# Substitutions in an antibody Fv against the RimO TRAM domain

The target is the TRAM domain of the ribosomal protein uS12 methylthiotransferase RimO from Prochlorococcus marinus.

Target sequence: QALIGQTVDVLIEREDLATGELIGRSARFAPEVDGEVRLRPSQVLFNDLHGKIVPALITGSELYDLTGEINH

Starting Fv, with heavy and light chains each numbered sequentially: VH: QVQLVQSGAEVKKPGASVKVSCKASGYNITRYATNWMRQAPGQGLEWMGWIKLKRGRITYADKFQGRVTFTLDTSISTAYMELSRLRSDDTAVYYCARLSAFFPEDEYWGQGTLVTVSS VL: DVVMTQSPLSLPVTLGQPASISCRSSQSSEDEFSDKFLHWYLQKPGQSPQLLIYLVSNRASGVPDRFSGSGSGTDFTLKISRVEAEDVGVYYCMQTLEFPLTFGQGTKLEIK

The predicted pose of the binder on its target:
Amino acid sequence: QALIGQTVDVLIEREDLATGELIGRSARFAPEVDGEVRLRPSQVLFNDLHGKIVPALITGSELYDLTGEINH
Amino acid sequence: QVQLVQSGAEVKKPGASVKVSCKASGYNITRYATNWMRQAPGQGLEWMGWIKLKRGRITYADKFQGRVTFTLDTSISTAYMELSRLRSDDTAVYYCARLSAFFPEDEYWGQGTLVTVSS
Amino acid sequence: DVVMTQSPLSLPVTLGQPASISCRSSQSSEDEFSDKFLHWYLQKPGQSPQLLIYLVSNRASGVPDRFSGSGSGTDFTLKISRVEAEDVGVYYCMQTLEFPLTFGQGTKLEIK
Repeated sequence: QALIGQTVDVLIEREDLATGELIGRSARFAPEVDGEVRLRPSQVLFNDLHGKIVPALITGSELYDLTGEINH
Repeated sequence: QVQLVQSGAEVKKPGASVKVSCKASGYNITRYATNWMRQAPGQGLEWMGWIKLKRGRITYADKFQGRVTFTLDTSISTAYMELSRLRSDDTAVYYCARLSAFFPEDEYWGQGTLVTVSS
Repeated sequence: DVVMTQSPLSLPVTLGQPASISCRSSQSSEDEFSDKFLHWYLQKPGQSPQLLIYLVSNRASGVPDRFSGSGSGTDFTLKISRVEAEDVGVYYCMQTLEFPLTFGQGTKLEIK
């Protein structure tokens, strides 16, 4: 709830194949995020993001999950 | 305002090719995948594939492999679908779309392009 | 390929009555998040398809609350609690779990 508008570190785990949208988790030591972080597509290819921690602006939330986009 | 505007209807003979354009406005066409679907008259929707032009990511549905080509012209923000060796059963409305799984406000479809293949 | 099987294919409904459309996929994922990649579209006559329900049960913007989606695993359902004249069209389920993306055959809803 307090995370909207903030930048959090996100470990990038998956890509939605149809859309290029990304799925990840909050980096360690962020206990207020219990679900996944869902991100708009990046101009950086998923193979170059997979397994990396990237900063992402949180723009919304839905139940236990956060939505946002990678900082450019 | 995001919008996808497709080229106009086409009539082709069997054996010819058709190239449908899809002009995207209001977003960076290289950031999002452009999906292509078709719908034969009175039939259901069929996915043809998609393209995202960051390092040339393209996927074609197996049914169309070898006959369809997707391209982008980023200078005019336009995606293209070209289908070759047309048959009468390729008669359909062809759609481009920017689909979204997690952001329903990010999904947009073109208006459709009727391609008629008749001898 | 994941095959999406809809039933019924033709659905005549009396105005004001409920309607239900079934969609069954030929395979599912063990991953809880992957089960969410099932969507419903409505194509009204003469129009492009429009997103109705995303991720099994979420209504797209502007979709009335008489529409609801449910399901898990391989079995999914779209329900309309009270059919209105504007609901006429063809309903498609679509999976986006894996390539190729696949649609159900469509269910044509008509007022009888």

All structures and outcomes here are computed predictions, with no binding measurements behind them.

## Variant 1: heavy K52S + light L55Y

Heavy K52S + light L55Y is predicted to be strongly deleterious. In the starting baseline, heavy Lys52 in CDR-H2 hydrogen-bonds to the backbone of target Ser42, and light Leu55 in CDR-L2 grazes target Arg38. The variant yields no reliable pose, so lost reach at one site and added bulk at the other both remain possible causes.

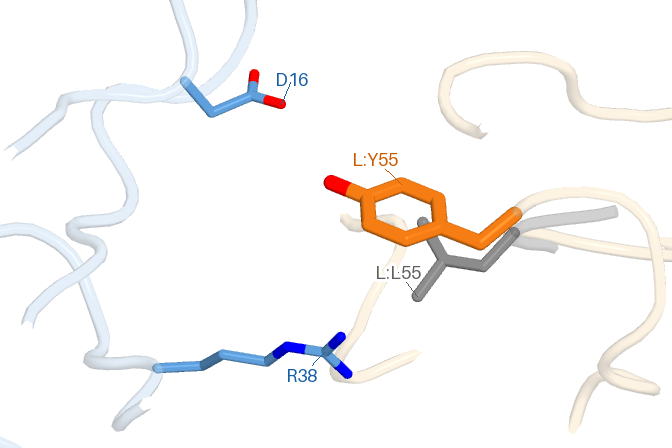
Light L55Y is laid onto the earlier pose near target Asp16 and Arg38, with the old side chain gray, the new one orange and target residues blue. In every panel, a dashed line is a polar contact in that particular model; the text counts only contacts that most of the models share.

## Variant 2: heavy N35D + heavy W50Y

The prediction for heavy N35D + heavy W50Y is strongly deleterious. Heavy Asn35 in CDR-H1 hydrogen-bonds to the backbone of target Ala18, while heavy Trp50 in CDR-H2 just reaches target Leu17. Aspartate lacks asparagine's donor group and may break that bond, but the new pose is uncertain and neither substitution is tested alone.

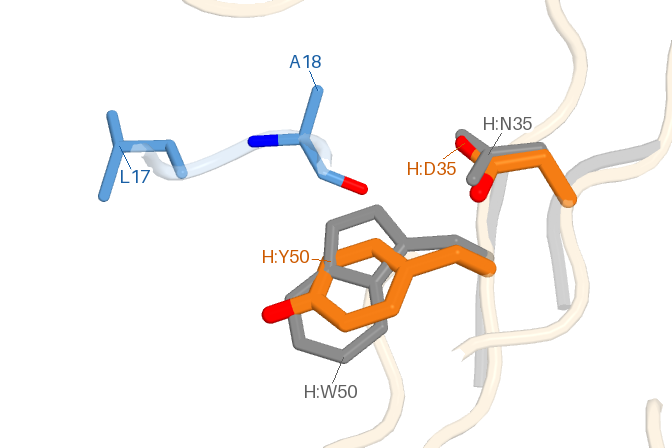
Heavy N35D + heavy W50Y is laid onto the earlier pose beside target Leu17 and Ala18.

## Variant 3: heavy F103Y

Heavy F103Y is predicted to be highly deleterious. Heavy Phe103 in CDR-H3 nestles against target Glu21, Arg38, Leu39, Arg40 and Thr67. Even charged residues offer a ring nonpolar surface along their carbon stems. Tyrosine adds only a hydroxyl, yet the complex can no longer be placed with confidence, suggesting a site with no room or partner for that group.

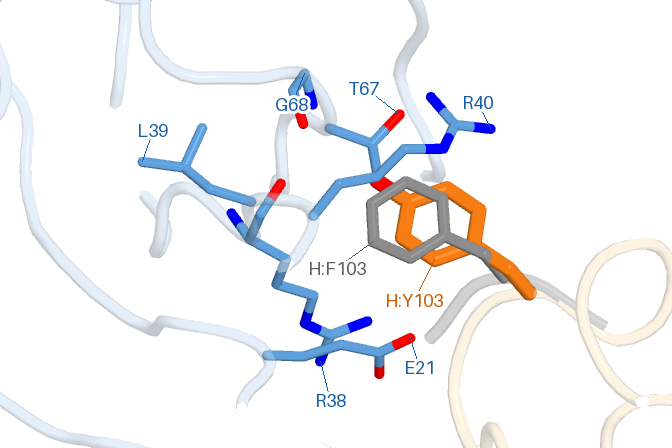
Heavy F103Y is laid onto the earlier pose among target Glu21, Arg38, Leu39, Arg40, Thr67 and Gly68.

## Variant 4: heavy F103W

With heavy F103W, the predicted effect is deleterious. A larger ring system replaces the phenyl ring lying against target Arg38 through Arg40, and no dependable pose emerges. The penalty is milder than for tyrosine, so size alone is unlikely to explain both; shape and polarity probably matter too.

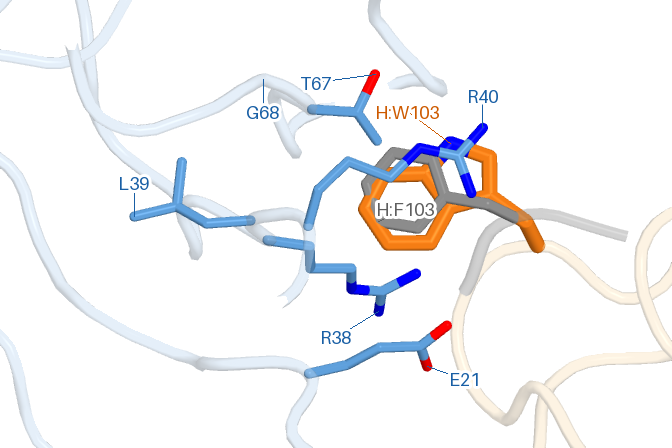
Heavy F103W appears with target Glu21, Arg38, Leu39, Arg40, Thr67 and Gly68.

## Variant 5: light F33R

Light F33R is predicted to be beneficial and enters the baseline. In CDR-L1, light Phe33 rests against target Glu36, whereas arginine only brushes it. A polar side chain may suit this acidic neighbor better than a hydrophobic ring, although so faint a contact does not establish the reason.

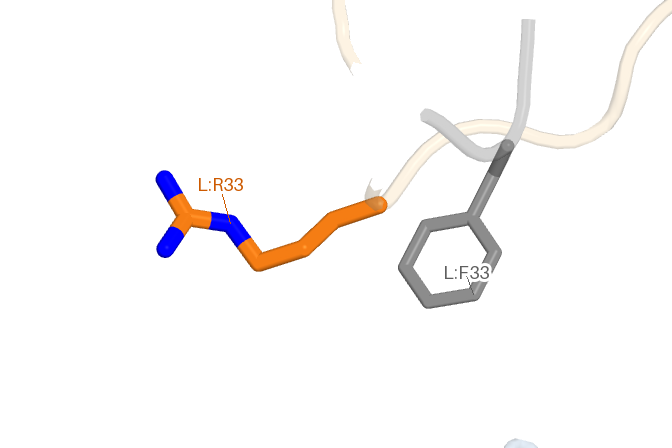
Light F33R is shown with the old binder laid onto the new pose and no target residue near enough to draw.

## Variant 6: heavy R31L + heavy R57M

Together, heavy R31L + heavy R57M are predicted to be neutral, and the baseline stands. Heavy Arg31 in CDR-H1 contacts target Pro41 and Gln43, hydrogen-bonds to that proline's backbone and pairs with target Glu69; leucine keeps only the glutamine contact. In CDR-H2, heavy Met57 gives up arginine's salt bridge to target Glu15 and skims target Leu17.

Heavy Lys52 takes over that bridge, which may cushion the losses, while light Leu101 loses its packing against target Ala18. Neither arginine appears essential.

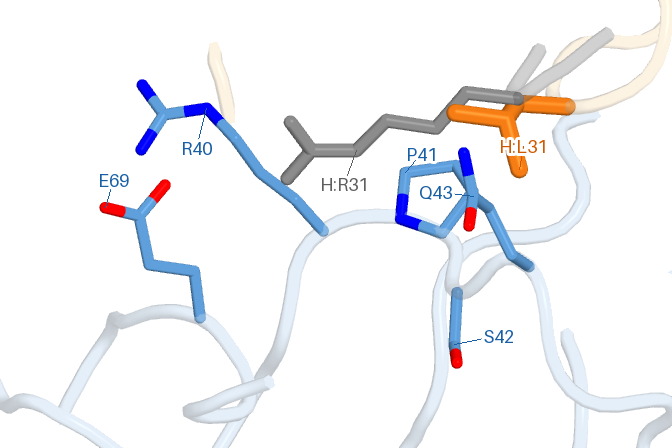
Heavy R31L appears with target Arg40, Pro41, Ser42, Gln43 and Glu69.

## Variant 7: heavy R57I + heavy F103L

Heavy R57I + heavy F103L is predicted to be severely deleterious. It removes both the charge that pairs with target Glu15 and the ring beside target Arg38 through Arg40, leaving no trustworthy pose. Earlier variants make heavy F103L the likelier cause, since leucine cannot reproduce a flat aromatic face, but this pair does not isolate it.

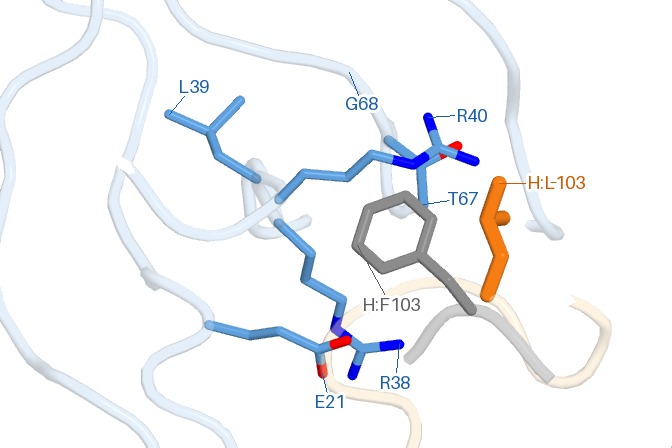
Heavy F103L is laid onto the earlier pose among target Glu21, Arg38, Leu39, Arg40, Thr67 and Gly68.

## Variant 8: heavy R57E

The charge reversal heavy R57E is predicted to be beneficial and is carried forward. A salt bridge with target Glu15 gives way to two neighboring negative charges, which would ordinarily be unfavorable. The local contacts therefore do not explain the result, though new packing between heavy Ala33 and target Thr19 may contribute.

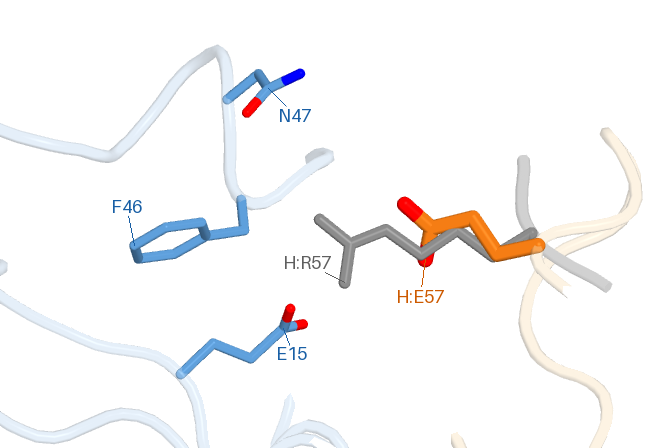
Heavy R57E is shown near target Glu15, Phe46 and Asn47.

## Variant 9: heavy S100Q + light L101A

For heavy S100Q + light L101A, the prediction is strongly deleterious. Heavy Ser100 in CDR-H3 hydrogen-bonds to target Glu21, and light Leu101 in CDR-L3 lies against target Ala18. Glutamine may be too long for the first contact, or alanine too short for the second; the variant's pose is too uncertain to tell.

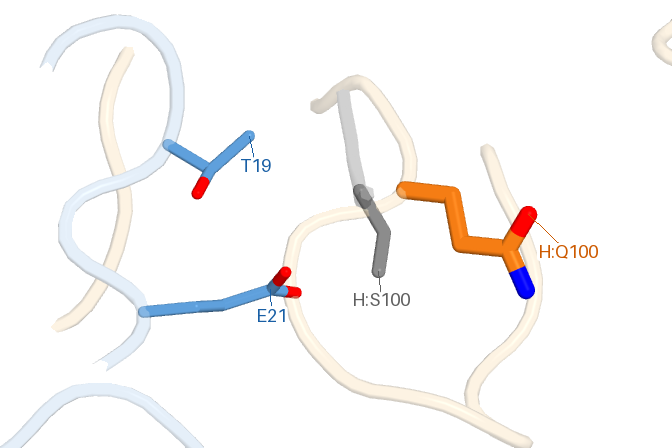
Heavy S100Q is laid onto the earlier pose beside target Thr19 and Glu21.

## Variant 10: light F37N

Light F37N is predicted to be neutral and is not kept. Both phenylalanine and asparagine at this CDR-L1 position make only glancing contact with target Asp16, so the ring probably contributes little.

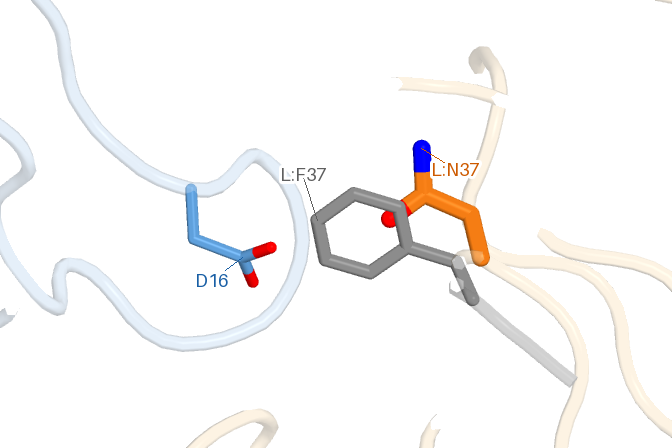
Light F37N is shown beside target Asp16.

## Variant 11: heavy W50I + heavy K52Y

Heavy W50I + heavy K52Y is predicted to be beneficial, and both substitutions join the baseline. Heavy Trp50, which by now packs against target Leu17 and bonds to its backbone, becomes an isoleucine against target Ala18. Heavy Tyr52 trades lysine's salt bridge with target Glu15 for packing at target Gly20, where the lack of a side chain can let a ring approach closely.

Nearby, heavy Lys54 gains a hydrogen bond to the backbone of target Ser42, and heavy Arg55 engages target Glu15 and the backbone of target Asp16. Heavy Glu57 no longer sits close to target Glu15, while heavy Arg31 loses its bonds to target Pro41 and Glu69. The benefit plausibly reflects a refitting of CDR-H2 as a whole and cannot be assigned to either substitution.

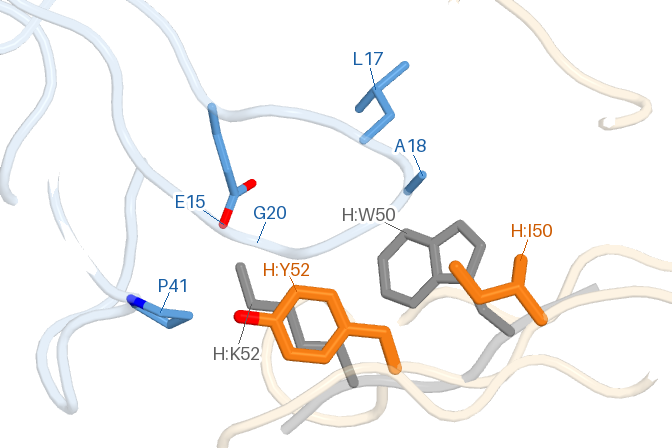
Heavy W50I + heavy K52Y appears with target Glu15, Leu17, Ala18, Gly20 and Pro41.

## Variant 12: light R33Y

The predicted effect of light R33Y is neutral, so arginine stays. In this baseline, light Arg33 forms a salt bridge with target Glu36 but also lies near the positive target Arg14. Tyrosine touches both only lightly, and heavy Arg55 loses its bond to the backbone of target Asp16. Removing an attraction and a repulsion together may roughly cancel.

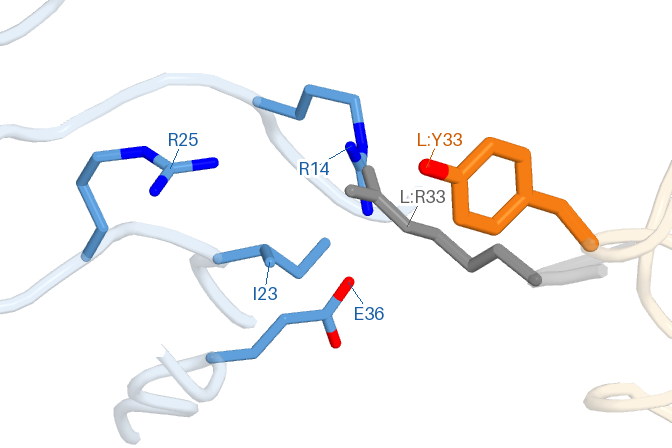
Light R33Y is shown with target Arg14, Ile23, Arg25 and Glu36.

## Variant 13: light F99Y

Light F99Y is predicted to be neutral, leaving the baseline unchanged. Light Phe99 in CDR-L3 covers target Leu17 and Ala18. Tyrosine keeps the leucine contact and bonds to its backbone, but loses the alanine contact. A new hydrogen bond need not be a net gain, since its partners must first give up water.

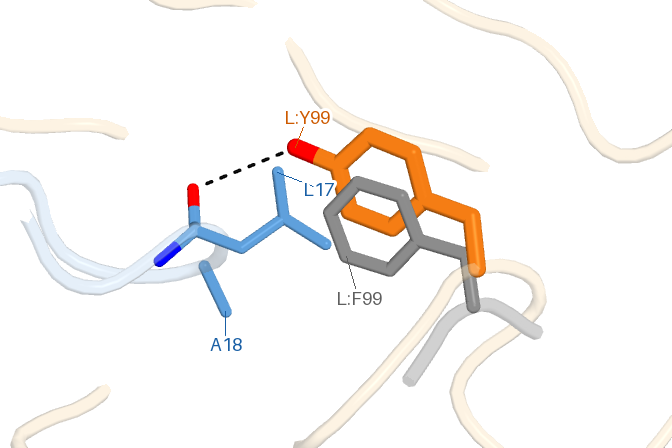
Light F99Y appears beside target Leu17 and Ala18.

## Variant 14: heavy D106F

Heavy D106F is predicted to be strongly deleterious. Heavy Asp106 in CDR-H3 forms a salt bridge with target Arg40, despite lying near the negative target Glu21. Phenylalanine packs against that arginine but cannot balance its charge. Other contacts come and go: heavy Phe102 reaches target Leu22, for example, while heavy Tyr52 leaves target Gly20. The salt bridge seems to be worth more than relief from the nearby repulsion.

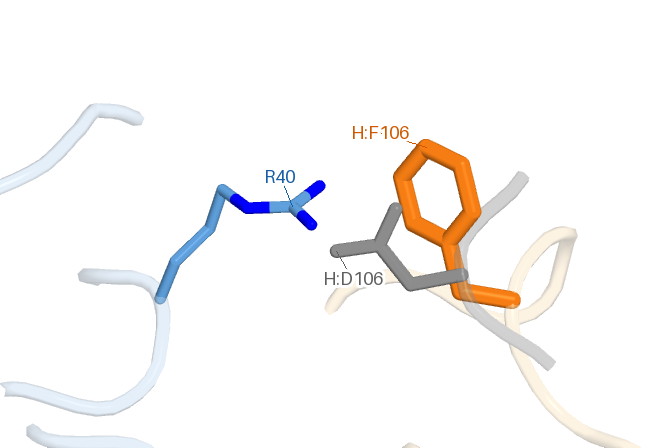
Heavy D106F is shown beside target Arg40.

## Variant 15: heavy Y52E

With heavy Y52E, the prediction is highly deleterious. The ring's contact with target Gly20 disappears, glutamate scarcely reaches target Leu17, and the pose shifts. Heavy Arg55 also loses its hold on target Asp16 and Leu17. Lost packing and added negative charge near an acidic stretch of the target could both be responsible.

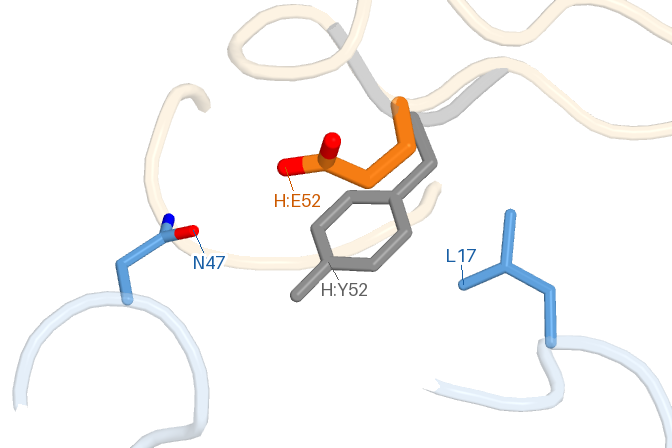
Heavy Y52E appears near target Leu17 and Asn47, with the old binder laid onto the new pose.

## Variant 16: heavy F102Q + light N58R

Heavy F102Q + light N58R is predicted to be severely deleterious. In CDR-H3, heavy Gln102 retains phenylalanine's backbone hydrogen bond to target Glu21 and its packing with target Glu21, Ile23 and Arg38, adding a bond to the backbone of target Leu22. In CDR-L2, light Asn58 merely grazes target Glu62, whereas arginine pairs with target Glu36 and Asp65 but approaches the positive target Arg38.

Further light chain contacts form, while heavy Arg31, Tyr52 and Arg55 each lose an interaction. These contacts do not clearly explain so large a penalty. Lost aromatic surface and charge repulsion are both candidates.

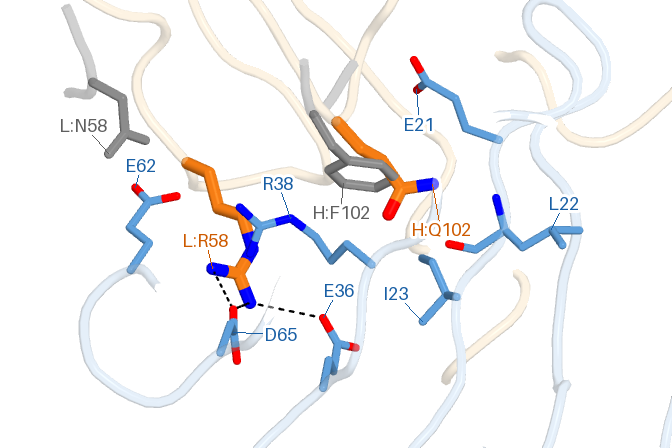
Heavy F102Q + light N58R appears with target Glu21, Leu22, Ile23, Glu36, Arg38, Glu62 and Asp65.

## Variant 17: heavy F103S + light F37K

The pair heavy F103S + light F37K is predicted to be strongly deleterious. Heavy Ser103 keeps none of the ring's packing and finds no lasting contact. Heavy Phe102 also loses its backbone bond to target Glu21, and heavy Glu105 its salt bridge to target Arg40. Light Lys37 turns a marginal contact with target Asp16 into a salt bridge, which does not rescue the variant. Although the substitutions are not separated, the pattern suggests that heavy Phe103 also positions its neighbors.

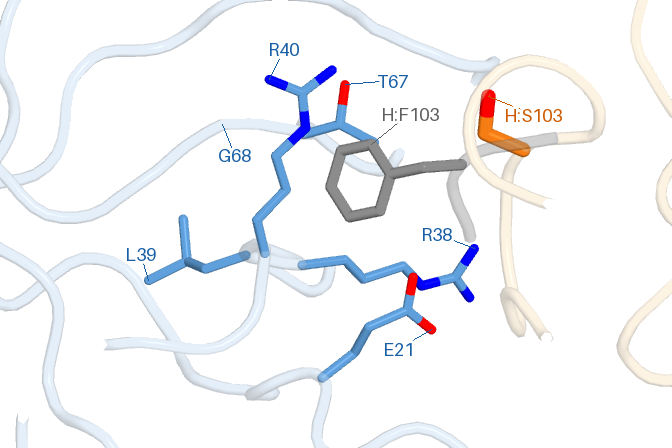
Heavy F103S is shown among target Glu21, Arg38, Leu39, Arg40, Thr67 and Gly68.

## Variant 18: heavy R31S + heavy A33P

In CDR-H1, heavy R31S + heavy A33P is predicted to be neutral and is not adopted. Heavy Ser31 hydrogen-bonds to target Gln43 where arginine packs against it. Heavy Pro33 fits against target Ala18, Thr19 and Gly20, a stretch that alanine hardly touches. Heavy Tyr52 gains contacts with target Glu15, but heavy Arg55 loses its bonds to the backbone of target Asp16 and Leu17, so gains and losses may offset each other.

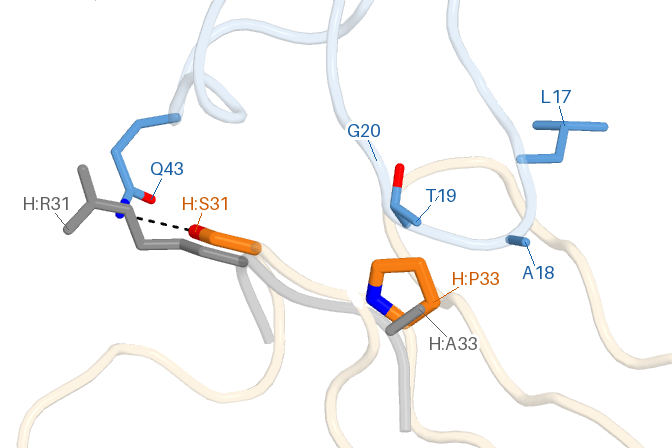
Heavy R31S + heavy A33P appears with target Leu17, Ala18, Thr19, Gly20 and Gln43.

## The resulting design

The best design is variant 11, carrying heavy W50I + heavy K52Y + heavy R57E + light F33R. Relative to the start, this set is predicted to be strongly beneficial, and its interface is modelled with confidence.

Final sequence: VH: QVQLVQSGAEVKKPGASVKVSCKASGYNITRYATNWMRQAPGQGLEWMGIIYLKRGEITYADKFQGRVTFTLDTSISTAYMELSRLRSDDTAVYYCARLSAFFPEDEYWGQGTLVTVSS VL: DVVMTQSPLSLPVTLGQPASISCRSSQSSEDERSDKFLHWYLQKPGQSPQLLIYLVSNRASGVPDRFSGSGSGTDFTLKISRVEAEDVGVYYCMQTLEFPLTFGQGTKLEIK

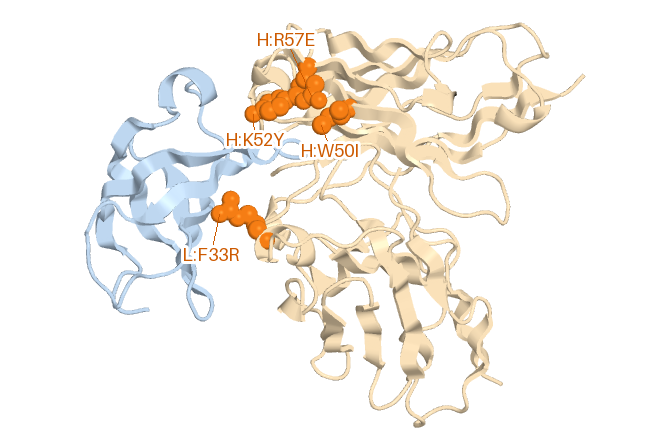
The whole final complex shows the target in pale blue and the binder in pale orange, with side chains that differ from the start as orange spheres.

## What this target wants from a binder

The predictions favor an interface anchored by CDR-H3. The clearest preference is for heavy Phe103 against target Glu21, Arg38, Leu39, Arg40 and Thr67: tyrosine and tryptophan fare worse alone, as do leucine and serine in pairs. They also favor the negative charge of heavy Asp106, which joins heavy Glu105 at target Arg40. Small, polar heavy Ser100 and aromatic heavy Phe102 seem worth keeping beside target Glu21, though that evidence comes from paired substitutions.

Along target Glu15 through Gly20, the favored arrangement combines aliphatic heavy Ile50 and aromatic heavy Tyr52 with hydrogen bonds from heavy Asn35 and Arg55 to the target backbone. Light Phe99 and Leu101 supply hydrophobic cover. Glutamate is preferred to arginine at heavy position 57 for reasons that remain unclear, and arginine to phenylalanine at light position 33, where tyrosine does about as well as arginine. Heavy positions 31 and 33 and light positions 37 and 99 tolerate some change.

The predictions argue against altering the ring at heavy position 103, placing glutamate at heavy position 52, or trading the charge at heavy position 106 for hydrophobic bulk. Extra salt bridges from the light chain should not be expected to make up for a disturbed CDR-H3.